# Fitting a nanobody to a bacterial HIRAN domain

The target is a HIRAN domain-containing protein from Micrococcaceae, and the binder is a nanobody, a single antibody domain that makes contact mainly through three loops, CDR1 to CDR3. Every structure and every binding outcome here is computed, and nothing has been tested in the lab.

Target sequence: MKSYRAGYVSAESAKEHLVPGPDGRPPLRLVSSNNGLDLALPSGQLVDYKTLALRHFSIFAFRVVGTGYYDDEDKPRRFRNGQRLGILREPGNEYDPNAVALTAGRPAAKIGYVNKQRAKWVAEMLDSGQELSAIVIQTKSSPRALITTPEMLEYLQRD

Starting nanobody: QVQLVESGGGSVQAGGSLRLSCAASGSIDGISDVGWYRQAPGKQRELVAAIFSEGMTLYADFVKGRFTISRDNAKNTVYLQMNSLKPEDTAVYYCKAFQDYEDSEDFFRSYWGQGTQVTVSS

Here is the predicted structure of the unmutated complex.
């Protein structure tokens, strides 16, 4: 992000703020904001999801793609921030062997996919046996989700 | 693919020093940031230090000032110099490397090494 965004640390300085504490966890919490859910430092400043250091803590954001294809024409799906998403690996997908589908609802129904740019890495983590959890973080225009380990998600959602 | 091999672990008395190495081999084009992690018995694996392709570093609070991460791009090797070692530094140390495709942080893989044991006696 090159332009000024109020409340966010700069991309260059963000690494300086992400000093792991005694438990090895970054000093971050999920908070509500005008854009949905953001990562906040103890100071209240926000950390952009594209910050490179986040991947050392297994914290990733991605666009949920293909959502219009799975919408019911009479009842368009509405995403809410904090909504848990199911994760379904599709190694036999005819369009992309790295495809990772996302599900929601009861019974679980496919609602979209992890965007192609992120899908390869997520597929590799899932295929290696890593358990992952996903939640919706942004609902305006194009939905975005955060994916991380279950333990990190519980930590980020702490009071 | 990429293979990471840690070395330089061993036993040392408290106050001593060790230098860990993480050598990358294979299809290493696009290797970017590298982190050192450690796992003590009964504990979760935790970040110790990371070095980014532009040379910036990140250190966990518990090791800042005692450890230094560095990189030799000609040897495709990342080092962790560990000084003033304490018994609580006893753990298996792992390196993790990220590999970016097309110089994009959005397209990457990651790799773990096998780990190297560090034991610090009082």
């Amino acid at each position: 992000m090159k332009s000024y965004r109020a409340g966010y640390v700069s991309a260059e300085s963000a690494k300086e703020h992400l000093v792991p504490g005694p438990d090895g966890r970054p000093p971050l919490r999920l908070v509500s904001s005008n854009n949905g859910l953001d990562l906040a430092l103890p100071s209240g400043q926000l950390v952009d999801y594209k910050t490179l250091a986040l991947r050392h803590f297994s914290i990733f954001a991605f666009r949920v793609v293909g959502t219009g294809y799975y919408d019911d024409e009479d009842k368009p799906r509405r995403f809410r921030n904090g909504q848990r998403l199911g994760i379904l690996r599709e190694p036999g997908n005819e369009y992309d062997p790295n495809a990772v589908a996302l599900t929601a609802g009861r019974p679980a129904a496919k609602i979209g996919y992890v965007n192609k740019q992120r899908a390869k890495w997520v597929a590799e983590m899932l295929d290696s046996g890593q358990e992952l959890s996903a939640i919706v973080i942004q609902t305006k225009s194009s939905p975005r989700a955060l994916i991380t380990t279950p333990e990190m998600l519980e930590y980020l959602q702490r009071d | 693919q990429v293979q990471l091999v840690e070395s330089g672990g061993g036993s040392v008395q408290a106050g001593g020093s060790l230098r860990l190495s993480c050598a990358a081999s294979g299809s290493i084009d696009g290797i970017s940031d590298v982190g050192w992690y450690r796992q003590a018995p009964g504990k979760q694996r935790e970040l110790v230090a990371a070095i980014f392709s532009e040379g910036m570093t990140l250190y966990a609070d518990f090791v800042k000032g005692r450890f230094t991460i560095s990189r030799d791009n000609a040897k495709n090797t990342v080092y962790l110099q560990m000084n003033s070692l304490k018994p609580e530094d006893t753990a298996v140390y792992y390196c993790k490397a990220f590999q970016d495709y097309e110089d994009s942080e959005d397209f990457f893989r990651s790799y773990w090494g096998q780990g190297t044991q560090v034991t610090v006696s009082s």

Residues are numbered sequentially along each chain, not by an antibody scheme.

In its modelled pose, the starting design sits across a mostly helical face of the target. The binder's CDR1 residue D33 forms a salt bridge with the target's R55 and a hydrogen bond with H56. In CDR2, F52 rests among K15, L52, A53 and H56, while E54 pairs with K15. CDR3 covers the most ground: F98 and D100 meet R55, F108 lies against R55, F60 and W121, and R109 pairs with E124. Framework residues help too, with Y37 hydrogen-bonding to H56 and D61 to the backbone of P20.

This design is the first incumbent. Each mutant below is built on the incumbent of the moment and replaces it only if predicted to bind better.

## CDR2, the end of CDR3, and the edge of CDR1

The first mutant has three changes: F to D at position 52, E to D at 105 and S to I at 110. It is predicted to bind far worse, and the incumbent stays. In the incumbent, F52 fills a space beside the target's K15, L52, A53 and H56, E105 only grazes R55 and R118, and S110 hydrogen-bonds to W121. The mutant has no reliable modelled placement, so its new contacts can't be read. Isoleucine cannot make serine's side-chain hydrogen bond, and aspartate brings no aromatic surface to position 52, but the three effects can't be separated.

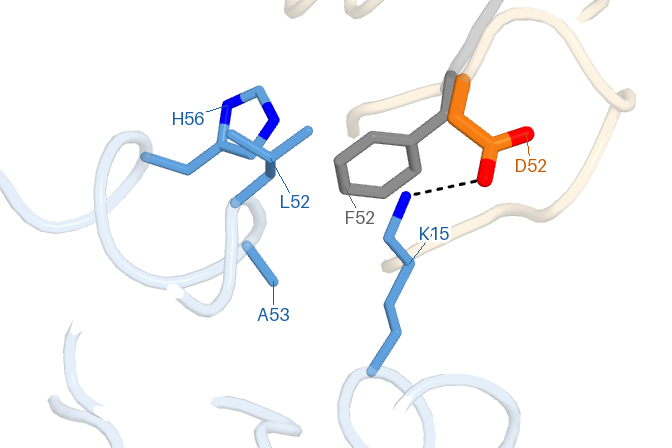
Close-up of F52D, with the old side chain in gray, the new one in orange and the target's K15, L52, A53 and H56 in blue. These views use one predicted model apiece and draw its polar contacts as dashes; a bond that most other predictions lack is treated as absent in the text.

The next mutant has a single change, F to K at position 108, near the end of CDR3. Predicted affinity falls, so the incumbent is kept. F108 lies against the target's R55, F60 and W121, and the model no longer settles on a trustworthy pose once it is lysine. A likely reason is that lysine gives up the aromatic ring that suits F60 and W121, and adds a positive charge near R55.

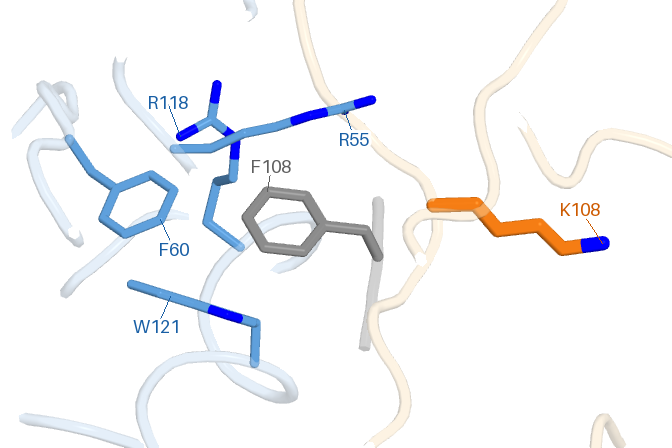
Close-up of F108K beside the target's R55, F60, R118 and W121.

In CDR1, the change is I to T at position 28. Predicted binding is about the same, and the incumbent stays. Neither side chain keeps a lasting contact with the target, which probably explains why swapping a greasy residue for a polar one matters so little here.

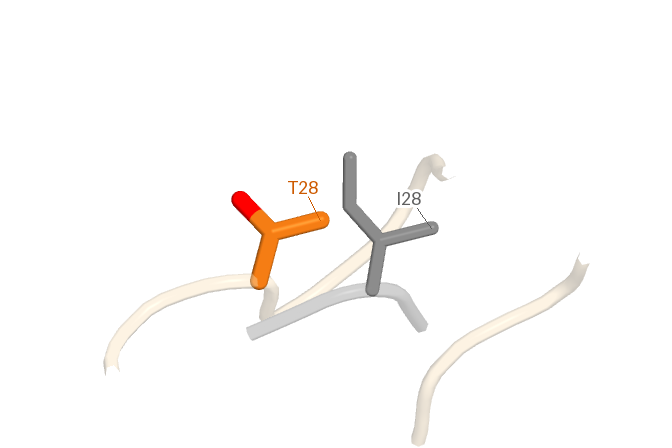
Close-up of I28T, where no target residue is close enough to be drawn.

## The middle of CDR3, residues 105 to 107

Three neighbors change together in this mutant: E to P at position 105, D to F at 106 and F to Y at 107. It is predicted to bind better and becomes the incumbent. Before, E105 made only slight contact with the target, D106 formed a salt bridge with R118, and F107 lay against Q117. Now P105 rests on L52 and its backbone hydrogen-bonds to R55. F106 gives up the salt bridge but covers K50 and R118, with a backbone hydrogen bond to R118, while Y107 stays on Q117. The added nonpolar and aromatic surface may outweigh the lost charge pair, though the trio doesn't show which change matters most.

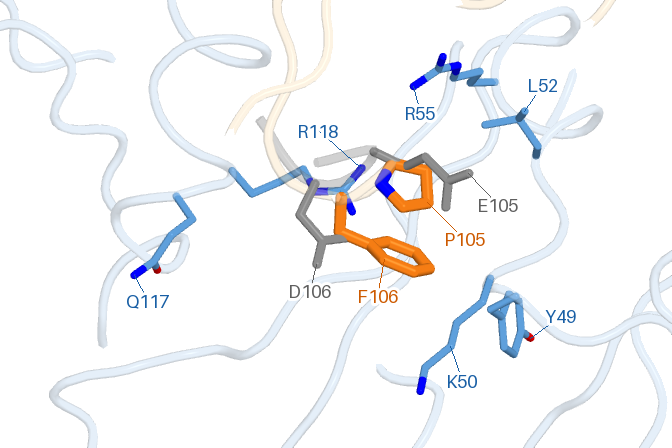
Close-up of E105P and D106F beside the target's Y49, K50, L52, R55, Q117 and R118.

## The start of CDR3, residues 98 to 101

The next change is D to M at position 100. The modelled interface deteriorates badly, and the incumbent remains. D100 forms a salt bridge with the target's R55, whereas the methionine mutant has no dependable pose. Methionine cannot pair with a charge and is also bulkier than aspartate; either could be the cause, and the contacts don't decide between them.

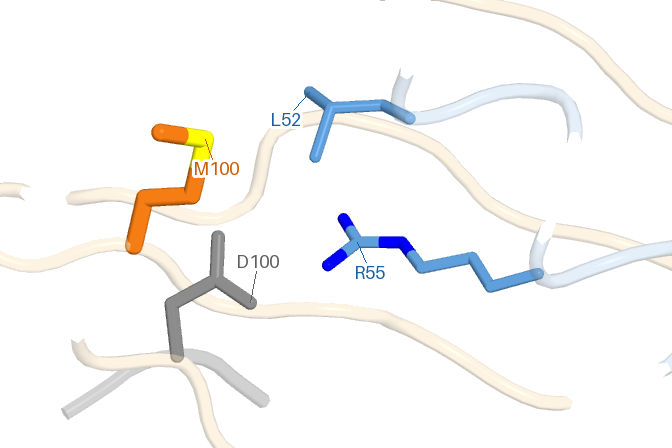
Close-up of D100M beside the target's L52 and R55.

One residue along, Y becomes L at position 101. The model shows a predicted gain in binding, and this mutant is the new incumbent. Y101 only brushes the target's K120, while L101 settles against it. Leucine's nonpolar side chain probably finds a partner in the hydrocarbon part of the lysine.

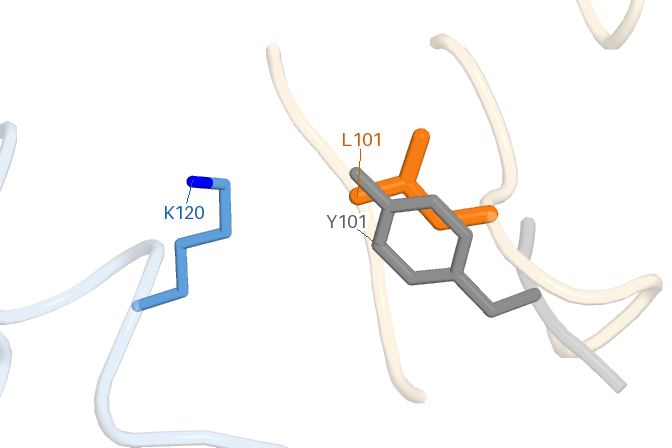
Close-up of Y101L beside the target's K120.

Another mutant combines G to T at position 35, Y to L at 59 and F to Y at 98. Predicted affinity drops sharply, so the incumbent holds. In the incumbent, G35 lightly touches the target's H56, Y59 lightly touches V19 and P20, and F98 sits firmly against R55 and H56. None of the three replacements can be placed with confidence. Tyrosine keeps the ring at position 98 but adds a hydroxyl, and threonine is larger than glycine; either might disturb a close fit, but the mutant can't say which change does the harm.

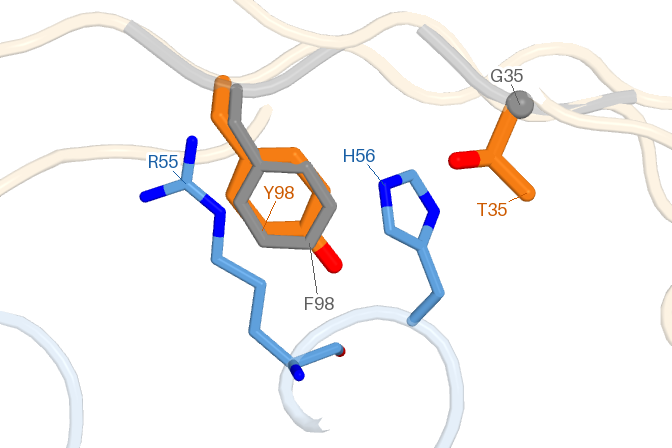
Close-up of G35T and F98Y, laid onto the earlier design's pose, beside the target's R55 and H56.

Position 98 is then changed alone, F to D. This too is predicted to bind far worse, and the incumbent stays. F98 had been lying against the target's R55 and H56, and the mutant's pose is too uncertain to show what replaces that contact. Aspartate's negative charge might seem welcome beside R55, so the loss of the aromatic ring is the likelier problem.

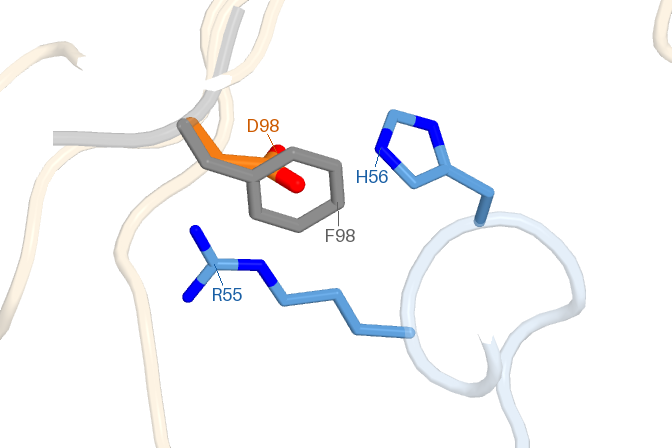
Close-up of F98D, laid onto the earlier design's pose, beside the target's R55 and H56.

## From CDR3's tip to the edge of CDR2

Here F becomes G at position 106 and R becomes K at 109. The pair is predicted to bind worse, leaving the incumbent in place. F106 had covered the target's K50 and R118, but G106 just grazes R118. R109 had paired with E124 while lying along K120, a residue of the same charge; K109 stays by K120 but loses the salt bridge with E124. P105 also loses its backbone hydrogen bond to R55. Less surface and one fewer charge pair would fit the decline, with the two changes' shares unknown.

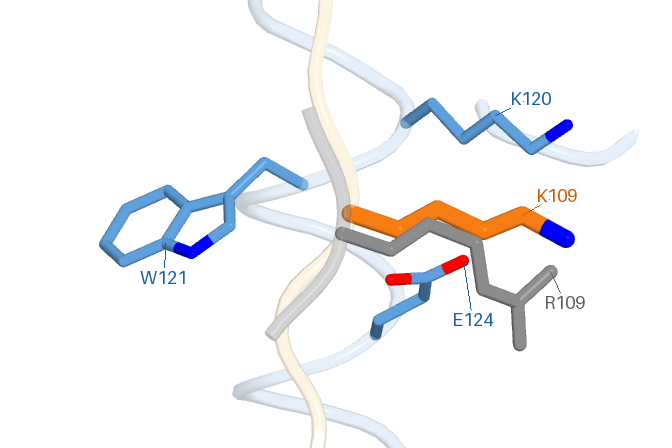
Close-up of R109K beside the target's K120, W121 and E124.

In CDR2, M gives way to S at position 56. The modelled interface improves, and the mutant becomes the incumbent. M56 leaned on the target's E16, while S56 sits against K15 instead. A small polar side chain probably suits this charged patch better than a greasy one.

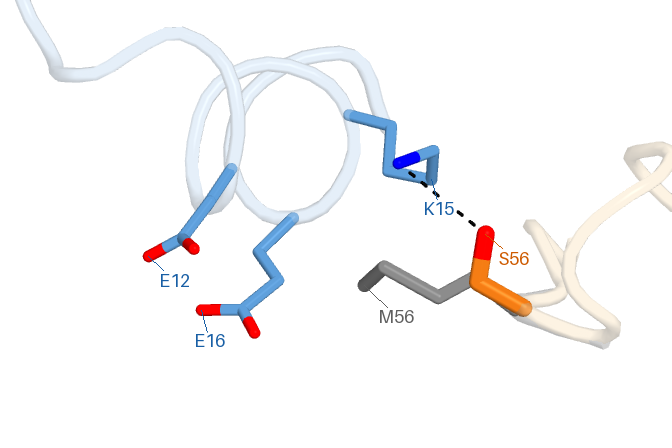
Close-up of M56S beside the target's E12, K15 and E16.

## CDR3 again, residues 100 to 110

Two acids are removed in the next mutant: D to A at position 100 and D to G at 103. It is predicted to bind better and takes over as the incumbent. D100's salt bridge with the target's R55 disappears, and A100 makes no lasting contact; position 103 has none before or after. Elsewhere, S32 gains a hydrogen bond to R55, L58 reaches V19 and F98 reaches W121, while D33 and A50 lose some packing around H56. R55 still has D33 as a charge partner, which may be why D100 can be spared. The small alanine does well where methionine did not, so a lost salt bridge alone cannot account for the methionine result.

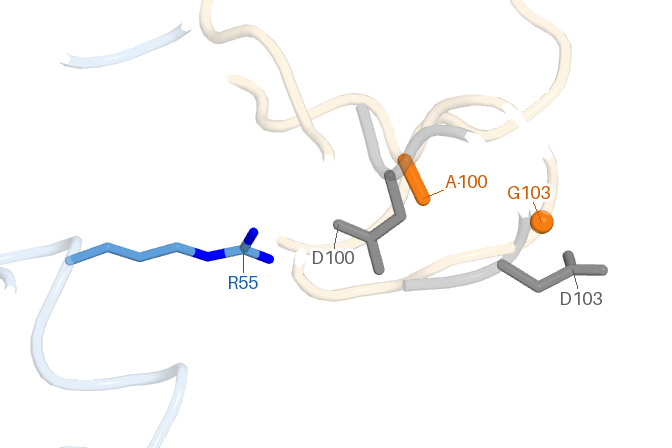
Close-up of D100A and D103G beside the target's R55.

The next change is F to V at position 106, by itself. Predicted affinity falls steeply, and the incumbent stands. F106 covers the target's K50, L52 and R118, whereas V106 has only slight contact with Q117 and R118. F98 also loses its contact with W121. Valine is nonpolar too, so the likely shortfall is size and the missing ring.

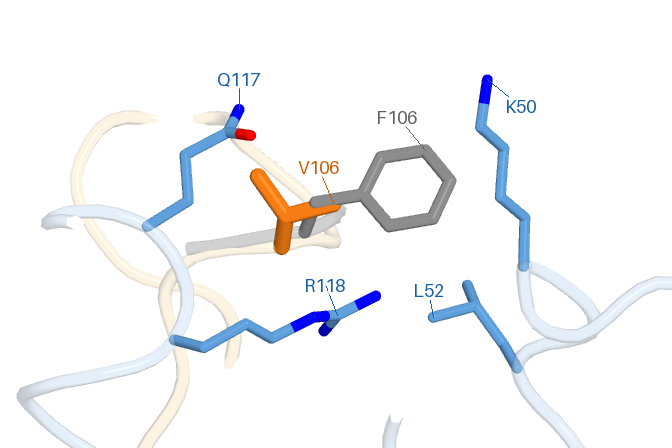
Close-up of F106V beside the target's K50, L52, Q117 and R118.

At position 110, S is replaced by R. This mutant is predicted to bind far worse, and the incumbent is retained. S110 hydrogen-bonds to the target's W121 and rests against it; R110 turns to M125 and S128 instead. F52 gains contact with H56, but F98 loses W121 and Y107 loses K120. A long, charged side chain is probably too large for the place a small serine fills.

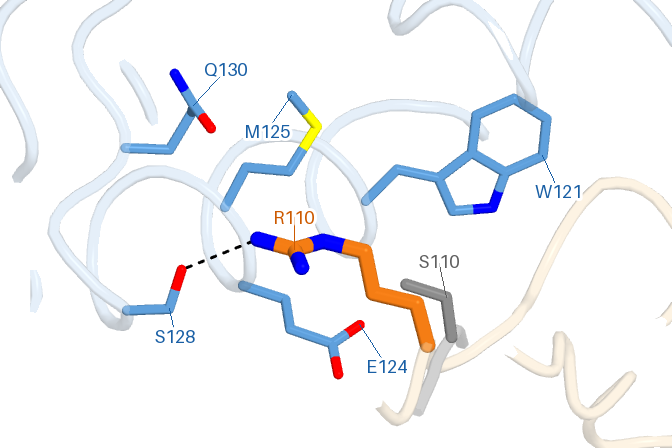
Close-up of S110R beside the target's W121, E124, M125, S128 and Q130.

Next, L goes to Y at position 101 and P to A at 105. The model gives a large predicted loss, so the incumbent is unchanged. Locally little seems to happen: Y101 still lies on the target's K120, and A105 touches L52 and R55 as lightly as P105 did. The visible losses are elsewhere, where F106 leaves K50 and R118, and Y37 no longer rests on H56. Alanine is less rigid than proline, which might loosen the loop, but the contacts don't prove it or separate the two changes.

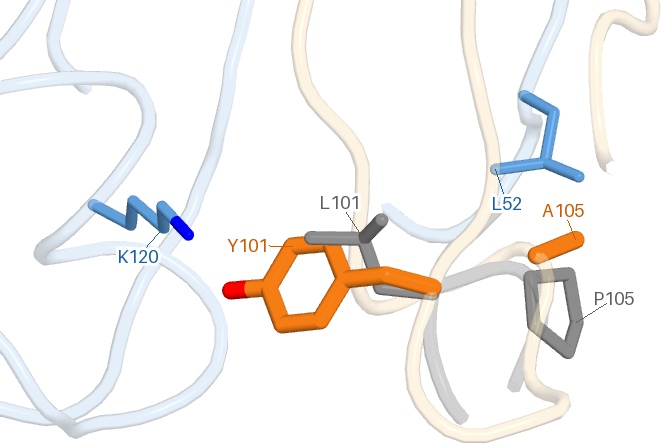
Close-up of L101Y and P105A beside the target's L52 and K120.

Two aromatics then become acids: F to D at position 106 and Y to D at 107. Predicted binding is far worse, and the incumbent stays. F106's cover over the target's K50, L52 and R118 shrinks to a backbone hydrogen bond with R118, and Y107's hold on Q117 and K120 to a light touch on Q117. F52 gains H56, while L58 loses L18 and F98 loses W121. Despite the basic residues nearby, the acids form no modelled salt bridges, so lost aromatic surface is the likelier cause.

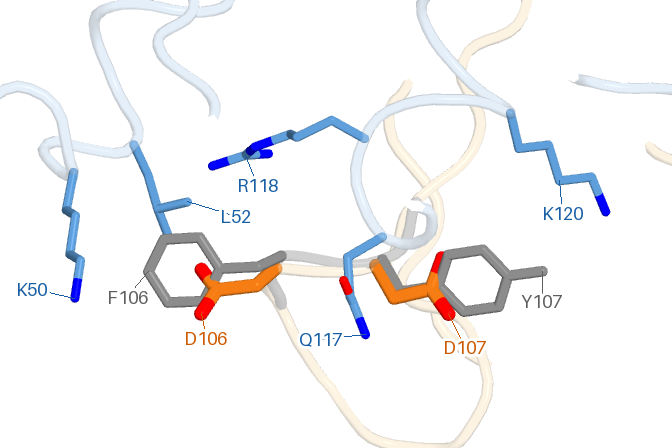
Close-up of F106D and Y107D beside the target's K50, L52, Q117, R118 and K120.

Another mutant joins E to G at position 54, P to L at 105 and F to E at 106. It is predicted to bind far worse than the incumbent, which remains. G54 loses the salt bridge with the target's K15, and E106 keeps only a backbone hydrogen bond to R118. L105 actually rests more firmly on L52, and L47, A50 and F52 all gain contact with H56, but L58 loses L18 and F98 loses W121. The missing charge pair and ring are plausible reasons, though their effects can't be divided.

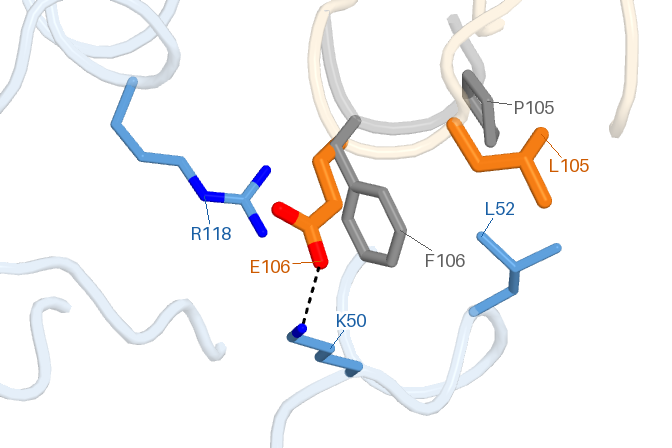
Close-up of P105L and F106E beside the target's K50, L52 and R118.

## The best design and what this target wants

The best design is therefore the D100A and D103G mutant, which also carries M56S, E105P, D106F, F107Y and Y101L. It is predicted to bind far better than the starting nanobody, with a confidently modelled interface.

Final nanobody: QVQLVESGGGSVQAGGSLRLSCAASGSIDGISDVGWYRQAPGKQRELVAAIFSEGSTLYADFVKGRFTISRDNAKNTVYLQMNSLKPEDTAVYYCKAFQALEGSPFYFRSYWGQGTQVTVSS

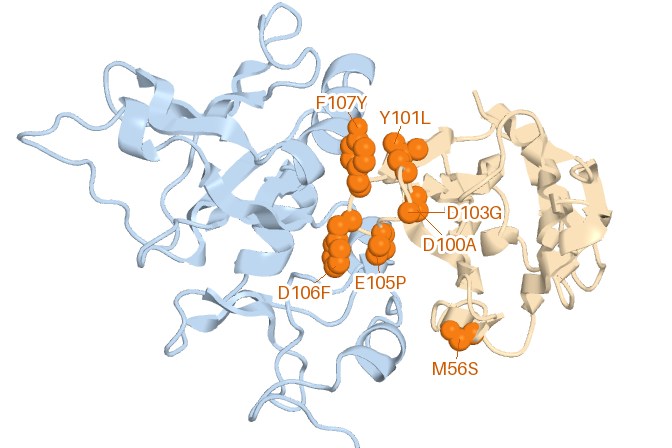
The whole final complex, with the target in pale blue, the binder in pale orange and the side chains that differ from the start as orange spheres.

The predictions favor a CDR3 rich in aromatic residues. Position 106 wants a phenylalanine over the target's K50, L52 and R118: valine alone does far worse, and mutants with glycine, aspartate or glutamate there also fall short, though in company. Phenylalanine also looks best at 98, by R55, H56 and W121, and at 108, by R55, F60 and W121; a charged replacement hurts at either. Tyrosine at 107 appears useful on Q117 and K120, but was never tested alone.

Small residues matter too. Serine at 110 suits W121, and arginine there is costly. Serine at 56 is preferred to methionine beside K15. At 100, alanine is acceptable and methionine is not, although alanine arrived together with glycine at 103. Leucine at 101 improves on tyrosine against K120, and proline at 105 belongs to the best combination, without proof of its own share.

Charges seem to help where they find a partner: D33 with R55, E54 with K15 and R109 with E124. The evidence for E54 and R109 comes only from combined changes, and D33 was never varied. What to avoid, on these predictions, is trading the aromatic contacts for acids or lysine, or putting bulk where serine meets W121.